Researcher: How does a small helical protein grip a surface where greasy side chains lie among charged groups and the polar backbone of a strand? Covering the first is favorable, but taking water from the others costs energy. The target is a KTSC domain-containing protein from Gracilibacillus, possibly just one domain of it, and the design is an 84-residue minibinder.

Target sequence: MMKTTTFNRQLWELNSFDSISYDKEKKLLCIYFFNGITLEFHSISEEIIFQFILETNKEGFIEERLKTTFPFHEVTCPSSVHLNM

Starting binder: NIEEAKKLAREVRKLRQLAVFLLKQLDKSEGDEELREALEEALRILDDEDISDKEKIEKAIKMLFKFKDEILELVFNYDEEFVQ

Modeller: The structures, and every effect on binding, come from computational prediction rather than measurement. Each mutant is compared with the baseline, meaning the best design so far.

Researcher: Is the binder's L72Q mutant a weaker or stronger partner for the target?

Modeller: Weaker, the prediction suggests. Leu72, in the binder's third helix, rests against target Glu46 and Phe50. Glutamine keeps the Glu46 contact but loses Phe50, probably because a polar amide suits that ring less well than leucine's hydrocarbon. Leucine stays.

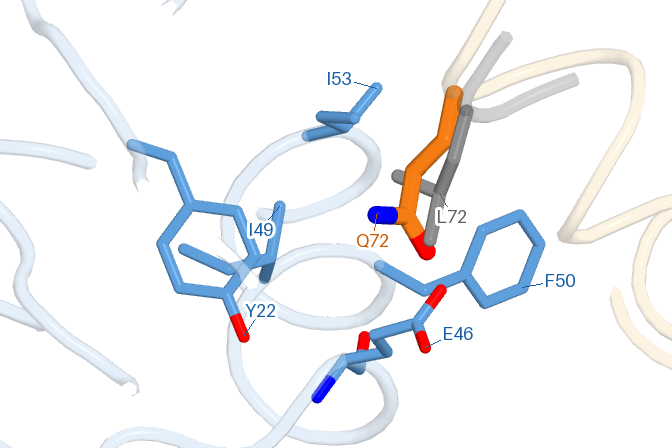
L72Q near target Glu46 and Phe50, with the old side chain gray, the new one orange and target residues blue. Only one of the repeated predictions is pictured each time, with dashes for its possible hydrogen bonds; a bond that most other predictions lack is treated as absent in the text.

Researcher: Tell me if V75I compromises binding.

Modeller: No, predicted binding is intact. Either residue at this third-helix position touches target Thr5 and Ile53 and hydrogen-bonds to Thr5 through its backbone. The extra carbon finds no new partner, and binder Val83 loses contact with target Thr6. The baseline keeps valine.

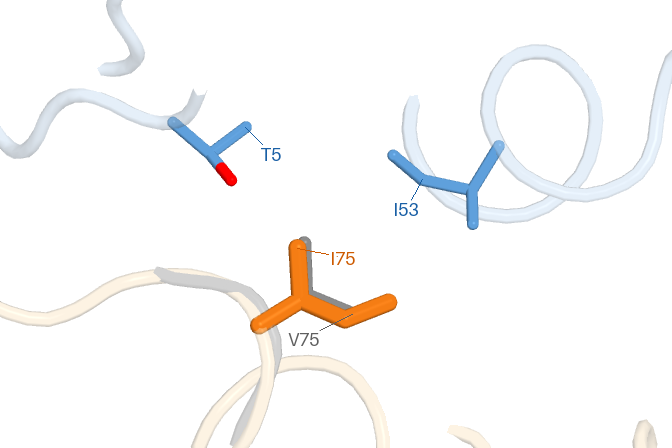
V75I beside target Thr5 and Ile53.

Researcher: Tighter or looser binding after F76A?

Modeller: Much looser, as modelled. Phe76 reaches from the binder's third helix to target Lys3, Thr4, Thr5, Ile20 and Tyr22 on the strands, and Ile49 on a helix. Alanine's methyl group presumably leaves that space empty, but the mutant has no reliable bound arrangement to inspect. It is set aside.

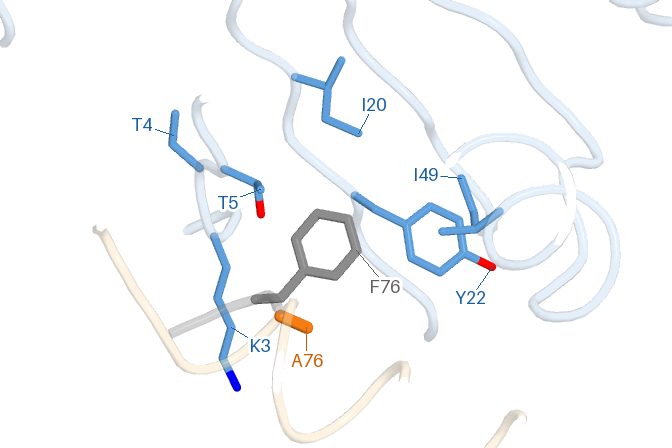
F76A among target Lys3, Thr5, Ile20, Tyr22 and Ile49.

Researcher: True or false: F76Q strengthens binding to the target.

Modeller: False; computed binding gets far weaker, and again the binder cannot be placed with confidence. Glutamine is longer than alanine, but its flexible, polar side chain seems a poor substitute for a flat nonpolar ring beside target Ile20, Tyr22 and Ile49. Phenylalanine stays.

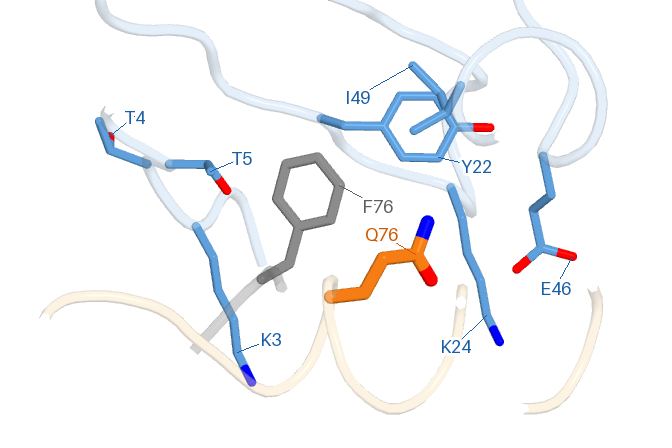
F76Q with target Lys3, Thr5, Tyr22 and Ile49.

Researcher: Would Q84H be worth keeping for binding purposes?

Modeller: Not especially; predicted binding barely changes. At the binder's tail, histidine preserves glutamine's hydrogen bond to target Thr5, its contact with Phe7 and the bonds from its backbone to Thr6 and Trp12. The backbone pairing with target Asn8 goes, at no evident cost. The baseline stands.

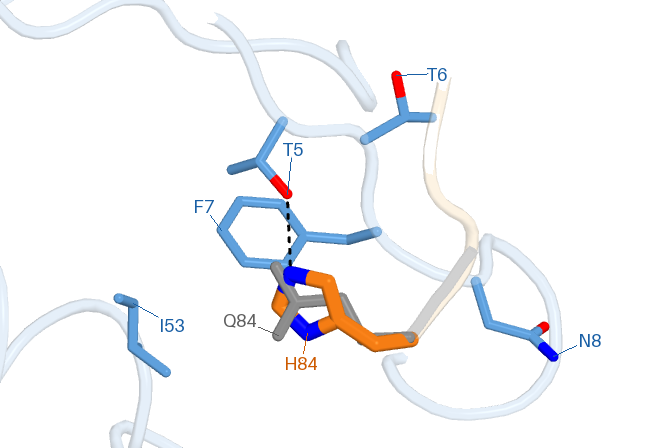
Q84H alongside target Thr5, Thr6, Phe7 and Asn8.

Researcher: Quick question: does L18F make the design bind better?

Modeller: Yes, predicted binding goes up. Leu18, in the binder's first helix, only grazes target Trp12, Ile53 and Leu54, whereas phenylalanine settles against them. The larger ring probably fills a hydrophobic gap. Binder Leu15 also gains contact with target Thr56, and binder Leu64 with target Leu54, though binder Val83 leaves target Thr6. L18F joins the baseline.

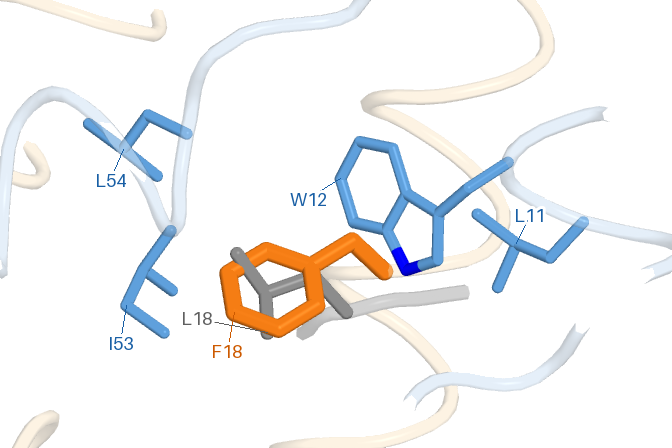
L18F with target Leu11, Trp12, Ile53 and Leu54.

Researcher: On that baseline, is the Y78I mutant a weaker or stronger partner?

Modeller: Apparently neither, by prediction. Tyr78 lies in the binder's third helix but has no consistent contact with the target, and isoleucine makes none either. The replacement is not carried forward.

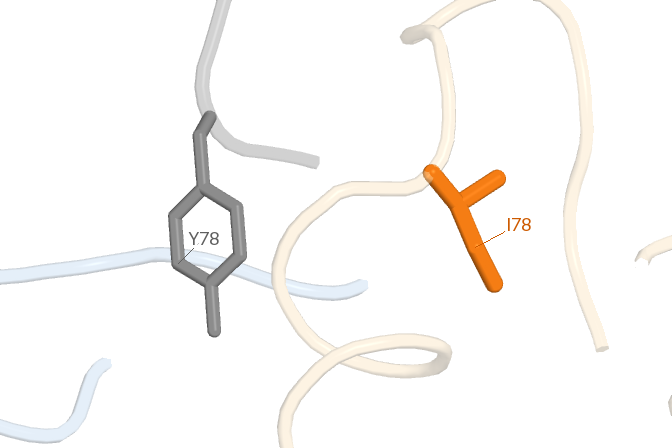
Y78I, with the old binder overlaid on the new pose and no target residue near enough to draw.

Researcher: Tell me if F76Y compromises binding.

Modeller: Yes, modelled binding is compromised. Tyrosine still meets target Lys3, Tyr22 and Ile49 but loses Thr4, Thr5 and Ile20. It differs only by a hydroxyl, so the likely trouble is fitting that extra polar group into a close, largely nonpolar space. The binder keeps Phe76.

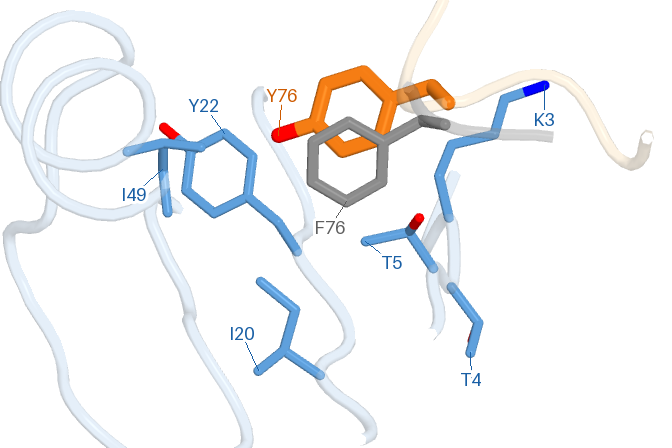
F76Y among target Lys3, Thr4, Thr5, Ile20, Tyr22 and Ile49.

Researcher: Tighter or looser after F76V?

Modeller: Far looser, in the prediction. Of the ring's target partners, valine retains only Lys3, and neighboring binder Val75 stops nestling against target Thr5 and Ile53. Being hydrophobic is apparently not enough without phenylalanine's reach and shape. The mutant is dropped.

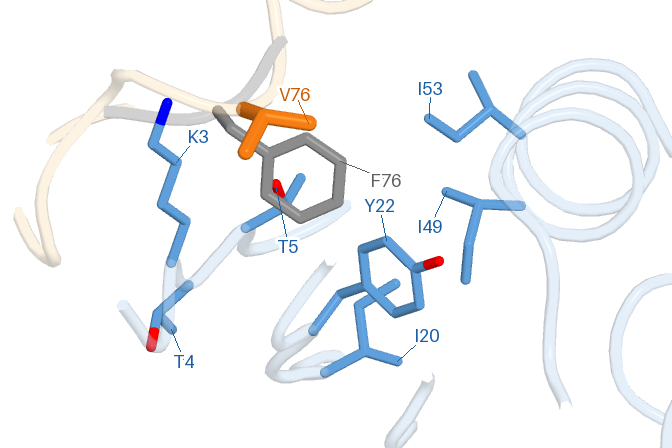
F76V with target Lys3, Thr5, Tyr22, Ile49 and Ile53.

Researcher: True or false: K14E strengthens binding.

Modeller: False; binding is expected to get much weaker. Lys14, in the binder's first helix, lies against target Leu11, Trp12, Glu13 and Thr56, forming a salt bridge with Glu13 and a hydrogen bond to the Thr56 backbone. Glutamate loses that bond and all contact with Glu13, plausibly through charge repulsion. Binder Arg10 now leans on target Glu13, but binder Leu15 and Leu64 lose their target contacts. The baseline is unchanged.

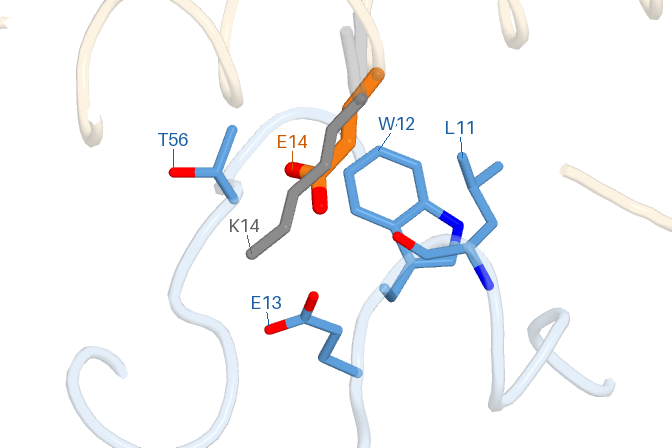
K14E beside target Leu11, Trp12, Glu13 and Thr56.

Researcher: If E80S were adopted, would it be worth keeping?

Modeller: Not especially; computed binding hardly moves. In this baseline Glu80, late in the binder's third helix, has no lasting target partner, and neither does serine. Removing the charge seems to cost little, but glutamate stays.

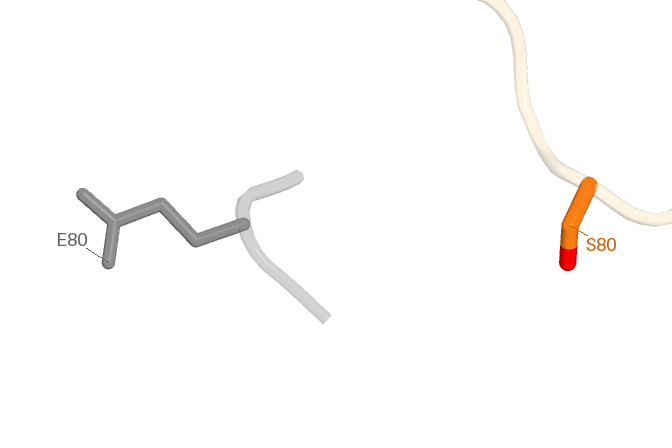
E80S, with the old binder laid over the new pose and no target residue within drawing range.

Researcher: Does K68R make the design bind better?

Modeller: No, predicted binding stays about the same. Lys68, in the binder's third helix, lies against target Phe50. Arginine keeps that contact, touches target Glu46 and adds salt bridges to Glu46 and Glu47. The contacts alone don't explain the lack of gain, though exposed charge pairs often barely repay the water they displace. Lysine is retained.

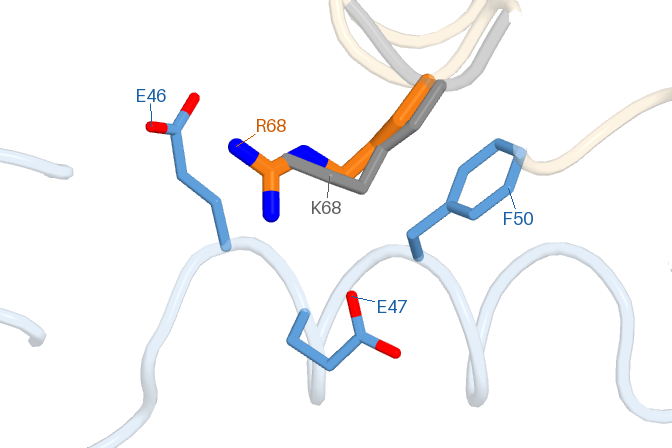
K68R with target Glu46, Glu47 and Phe50.

Researcher: Is the K14P mutant a weaker or stronger partner?

Modeller: Much weaker, it appears from the model. Proline touches target Leu11 and Trp12 but gives up lysine's interactions with Glu13 and Thr56. Binder Leu15, Leu64 and Phe65 also part from target Thr56, Leu54 and Gln51, respectively. Proline lacks the backbone hydrogen that a helix uses for bonding, so distortion may account for the wider losses. It is not kept.

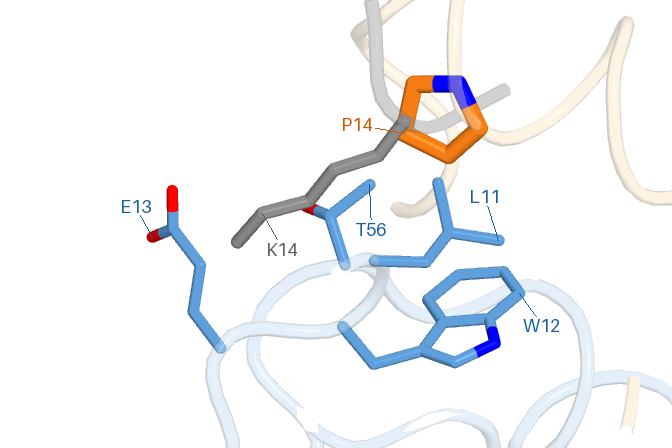
K14P near target Leu11, Trp12, Glu13 and Thr56.

Researcher: Tell me if Y78D compromises binding.

Modeller: No, it is predicted to hold. Neither tyrosine nor aspartate steadily engages the target from here, which probably explains why swapping a large ring for a small acid matters so little. The baseline stands.

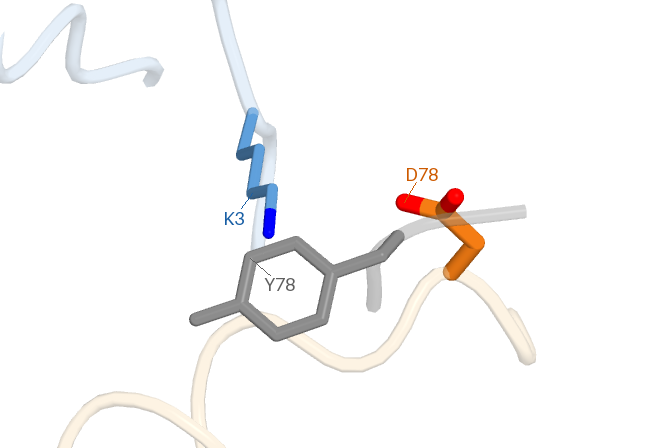
Y78D with target Lys3.

Researcher: Tighter or looser binding after K14I?

Modeller: Tighter, as computed. Isoleucine sits against target Trp12 and Thr56, giving up lysine's Leu11 contact, Glu13 salt bridge and hydrogen bond to the Thr56 backbone. Binder Arg10 now bonds to that backbone and rests against target Glu13. So a positive charge is not required at binder position 14. My inference is that isoleucine offers nonpolar packing without glutamate's repulsion or proline's backbone strain, while Arg10 serves the polar groups. K14I joins L18F in the baseline.

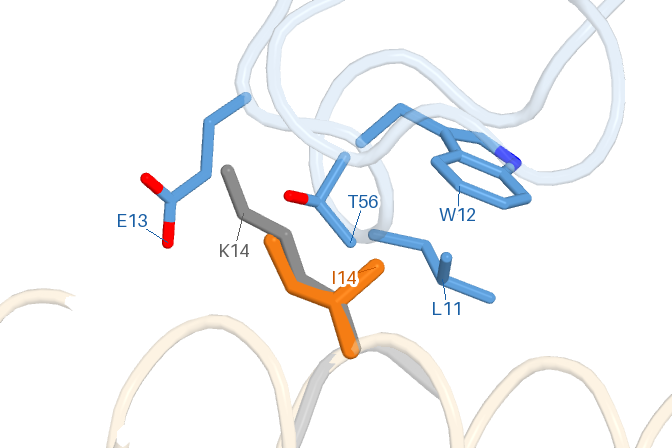
K14I with target Leu11, Trp12, Glu13 and Thr56.

Researcher: True or false: F67Y strengthens binding.

Modeller: False; predicted binding is essentially unchanged. This third-helix position makes no persistent target contact with either ring. Unlike at binder position 76, the added hydroxyl seems to have no interface packing to disturb. Phenylalanine remains.

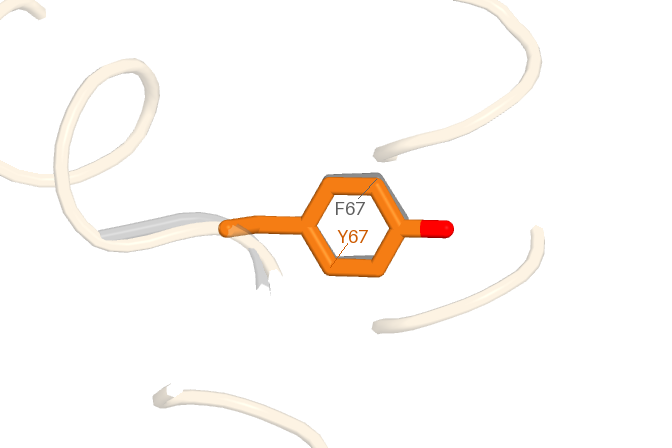
F67Y, with no target residue close enough to show.

Researcher: Would Q17G be worth keeping for binding purposes?

Modeller: Not especially; modelled binding barely changes. Gln17, in the binder's first helix, rests on target Leu11, which glycine only brushes. That contact seems to contribute little, but trimming it earns nothing, so glutamine stays.

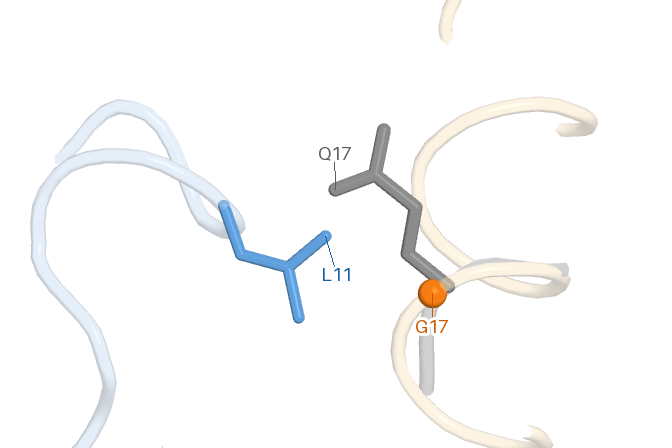
Q17G beside target Leu11.

Researcher: Quick question: does E80V improve binding?

Modeller: No, expected binding stays about level. In the current baseline, binder Glu80 does form a salt bridge with target Lys3, while valine finds no regular partner. The bridge therefore looks dispensable. The replacement is not adopted.

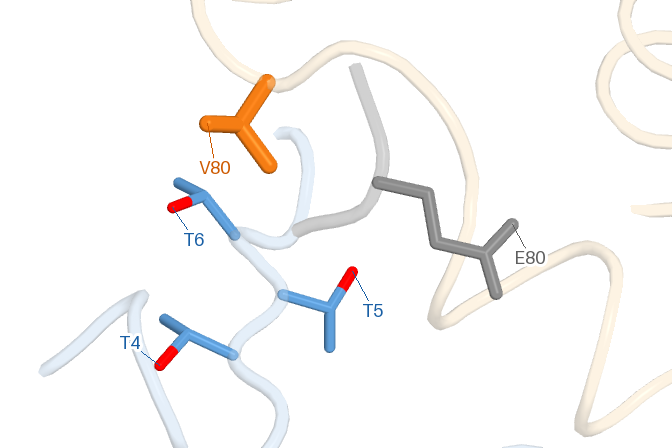
E80V near target Thr4, Thr5 and Thr6, with the old binder superimposed on the new pose.

Researcher: Is the Y78E mutant a weaker or stronger partner?

Modeller: Neither, according to the prediction. Binder Tyr78 skims target Thr5 and Thr6 in this baseline, and glutamate makes no sustained contact. As with isoleucine and aspartate, little seems to be at stake here. Tyrosine stays.

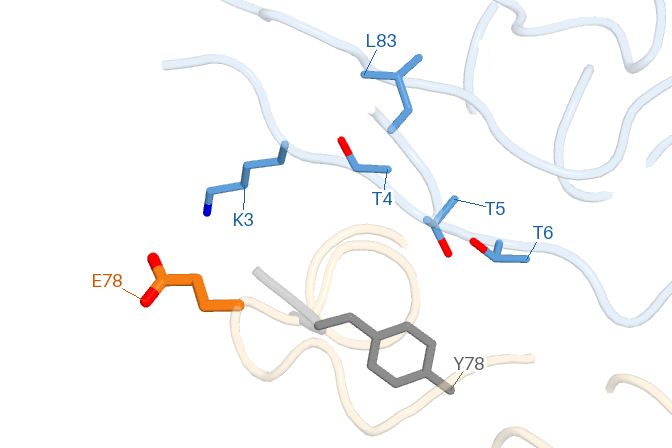
Y78E with target Lys3, Thr4, Thr5 and Thr6.

Researcher: Which design comes out best overall?

Modeller: The one carrying L18F and K14I. It is predicted to bind better than the starting design, and its interface is modelled with confidence.

Final binder: NIEEAKKLAREVRILRQFAVFLLKQLDKSEGDEELREALEEALRILDDEDISDKEKIEKAIKMLFKFKDEILELVFNYDEEFVQ

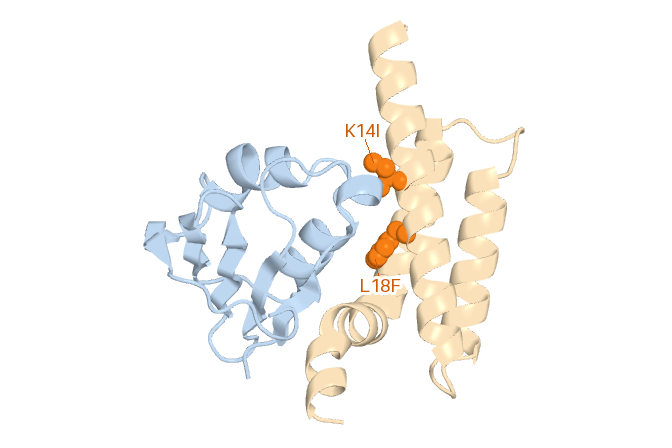
The whole final complex, with the target pale blue, the binder pale orange and the replaced side chains, Ile14 and Phe18, as orange spheres.

Researcher: What does this target want from a binder?

Modeller: The predictions favor well-fitted nonpolar side chains on the first and third helices. Binder position 76 prefers phenylalanine, set between the target's strands and Ile49. Position 18 does better with phenylalanine than leucine against target Trp12, Ile53 and Leu54, and position 72 with leucine than glutamine against target Phe50. At position 14, isoleucine is the best of those tried, with binder Arg10 nearby to pair with target Glu13 and the Thr56 backbone. Position 75 accepts valine or isoleucine, either preserving the hydrogen bond to target Thr5.

The predictions argue against shrinking binder Phe76 or making it more polar, even by a hydroxyl, and against glutamate or proline at position 14. They are indifferent to the replacements tried at binder positions 17, 67, 68, 78, 80 and 84, including those that add or remove salt bridges. What they reward is close coverage of the target's hydrophobic surface, with partners still available for the polar groups beside it.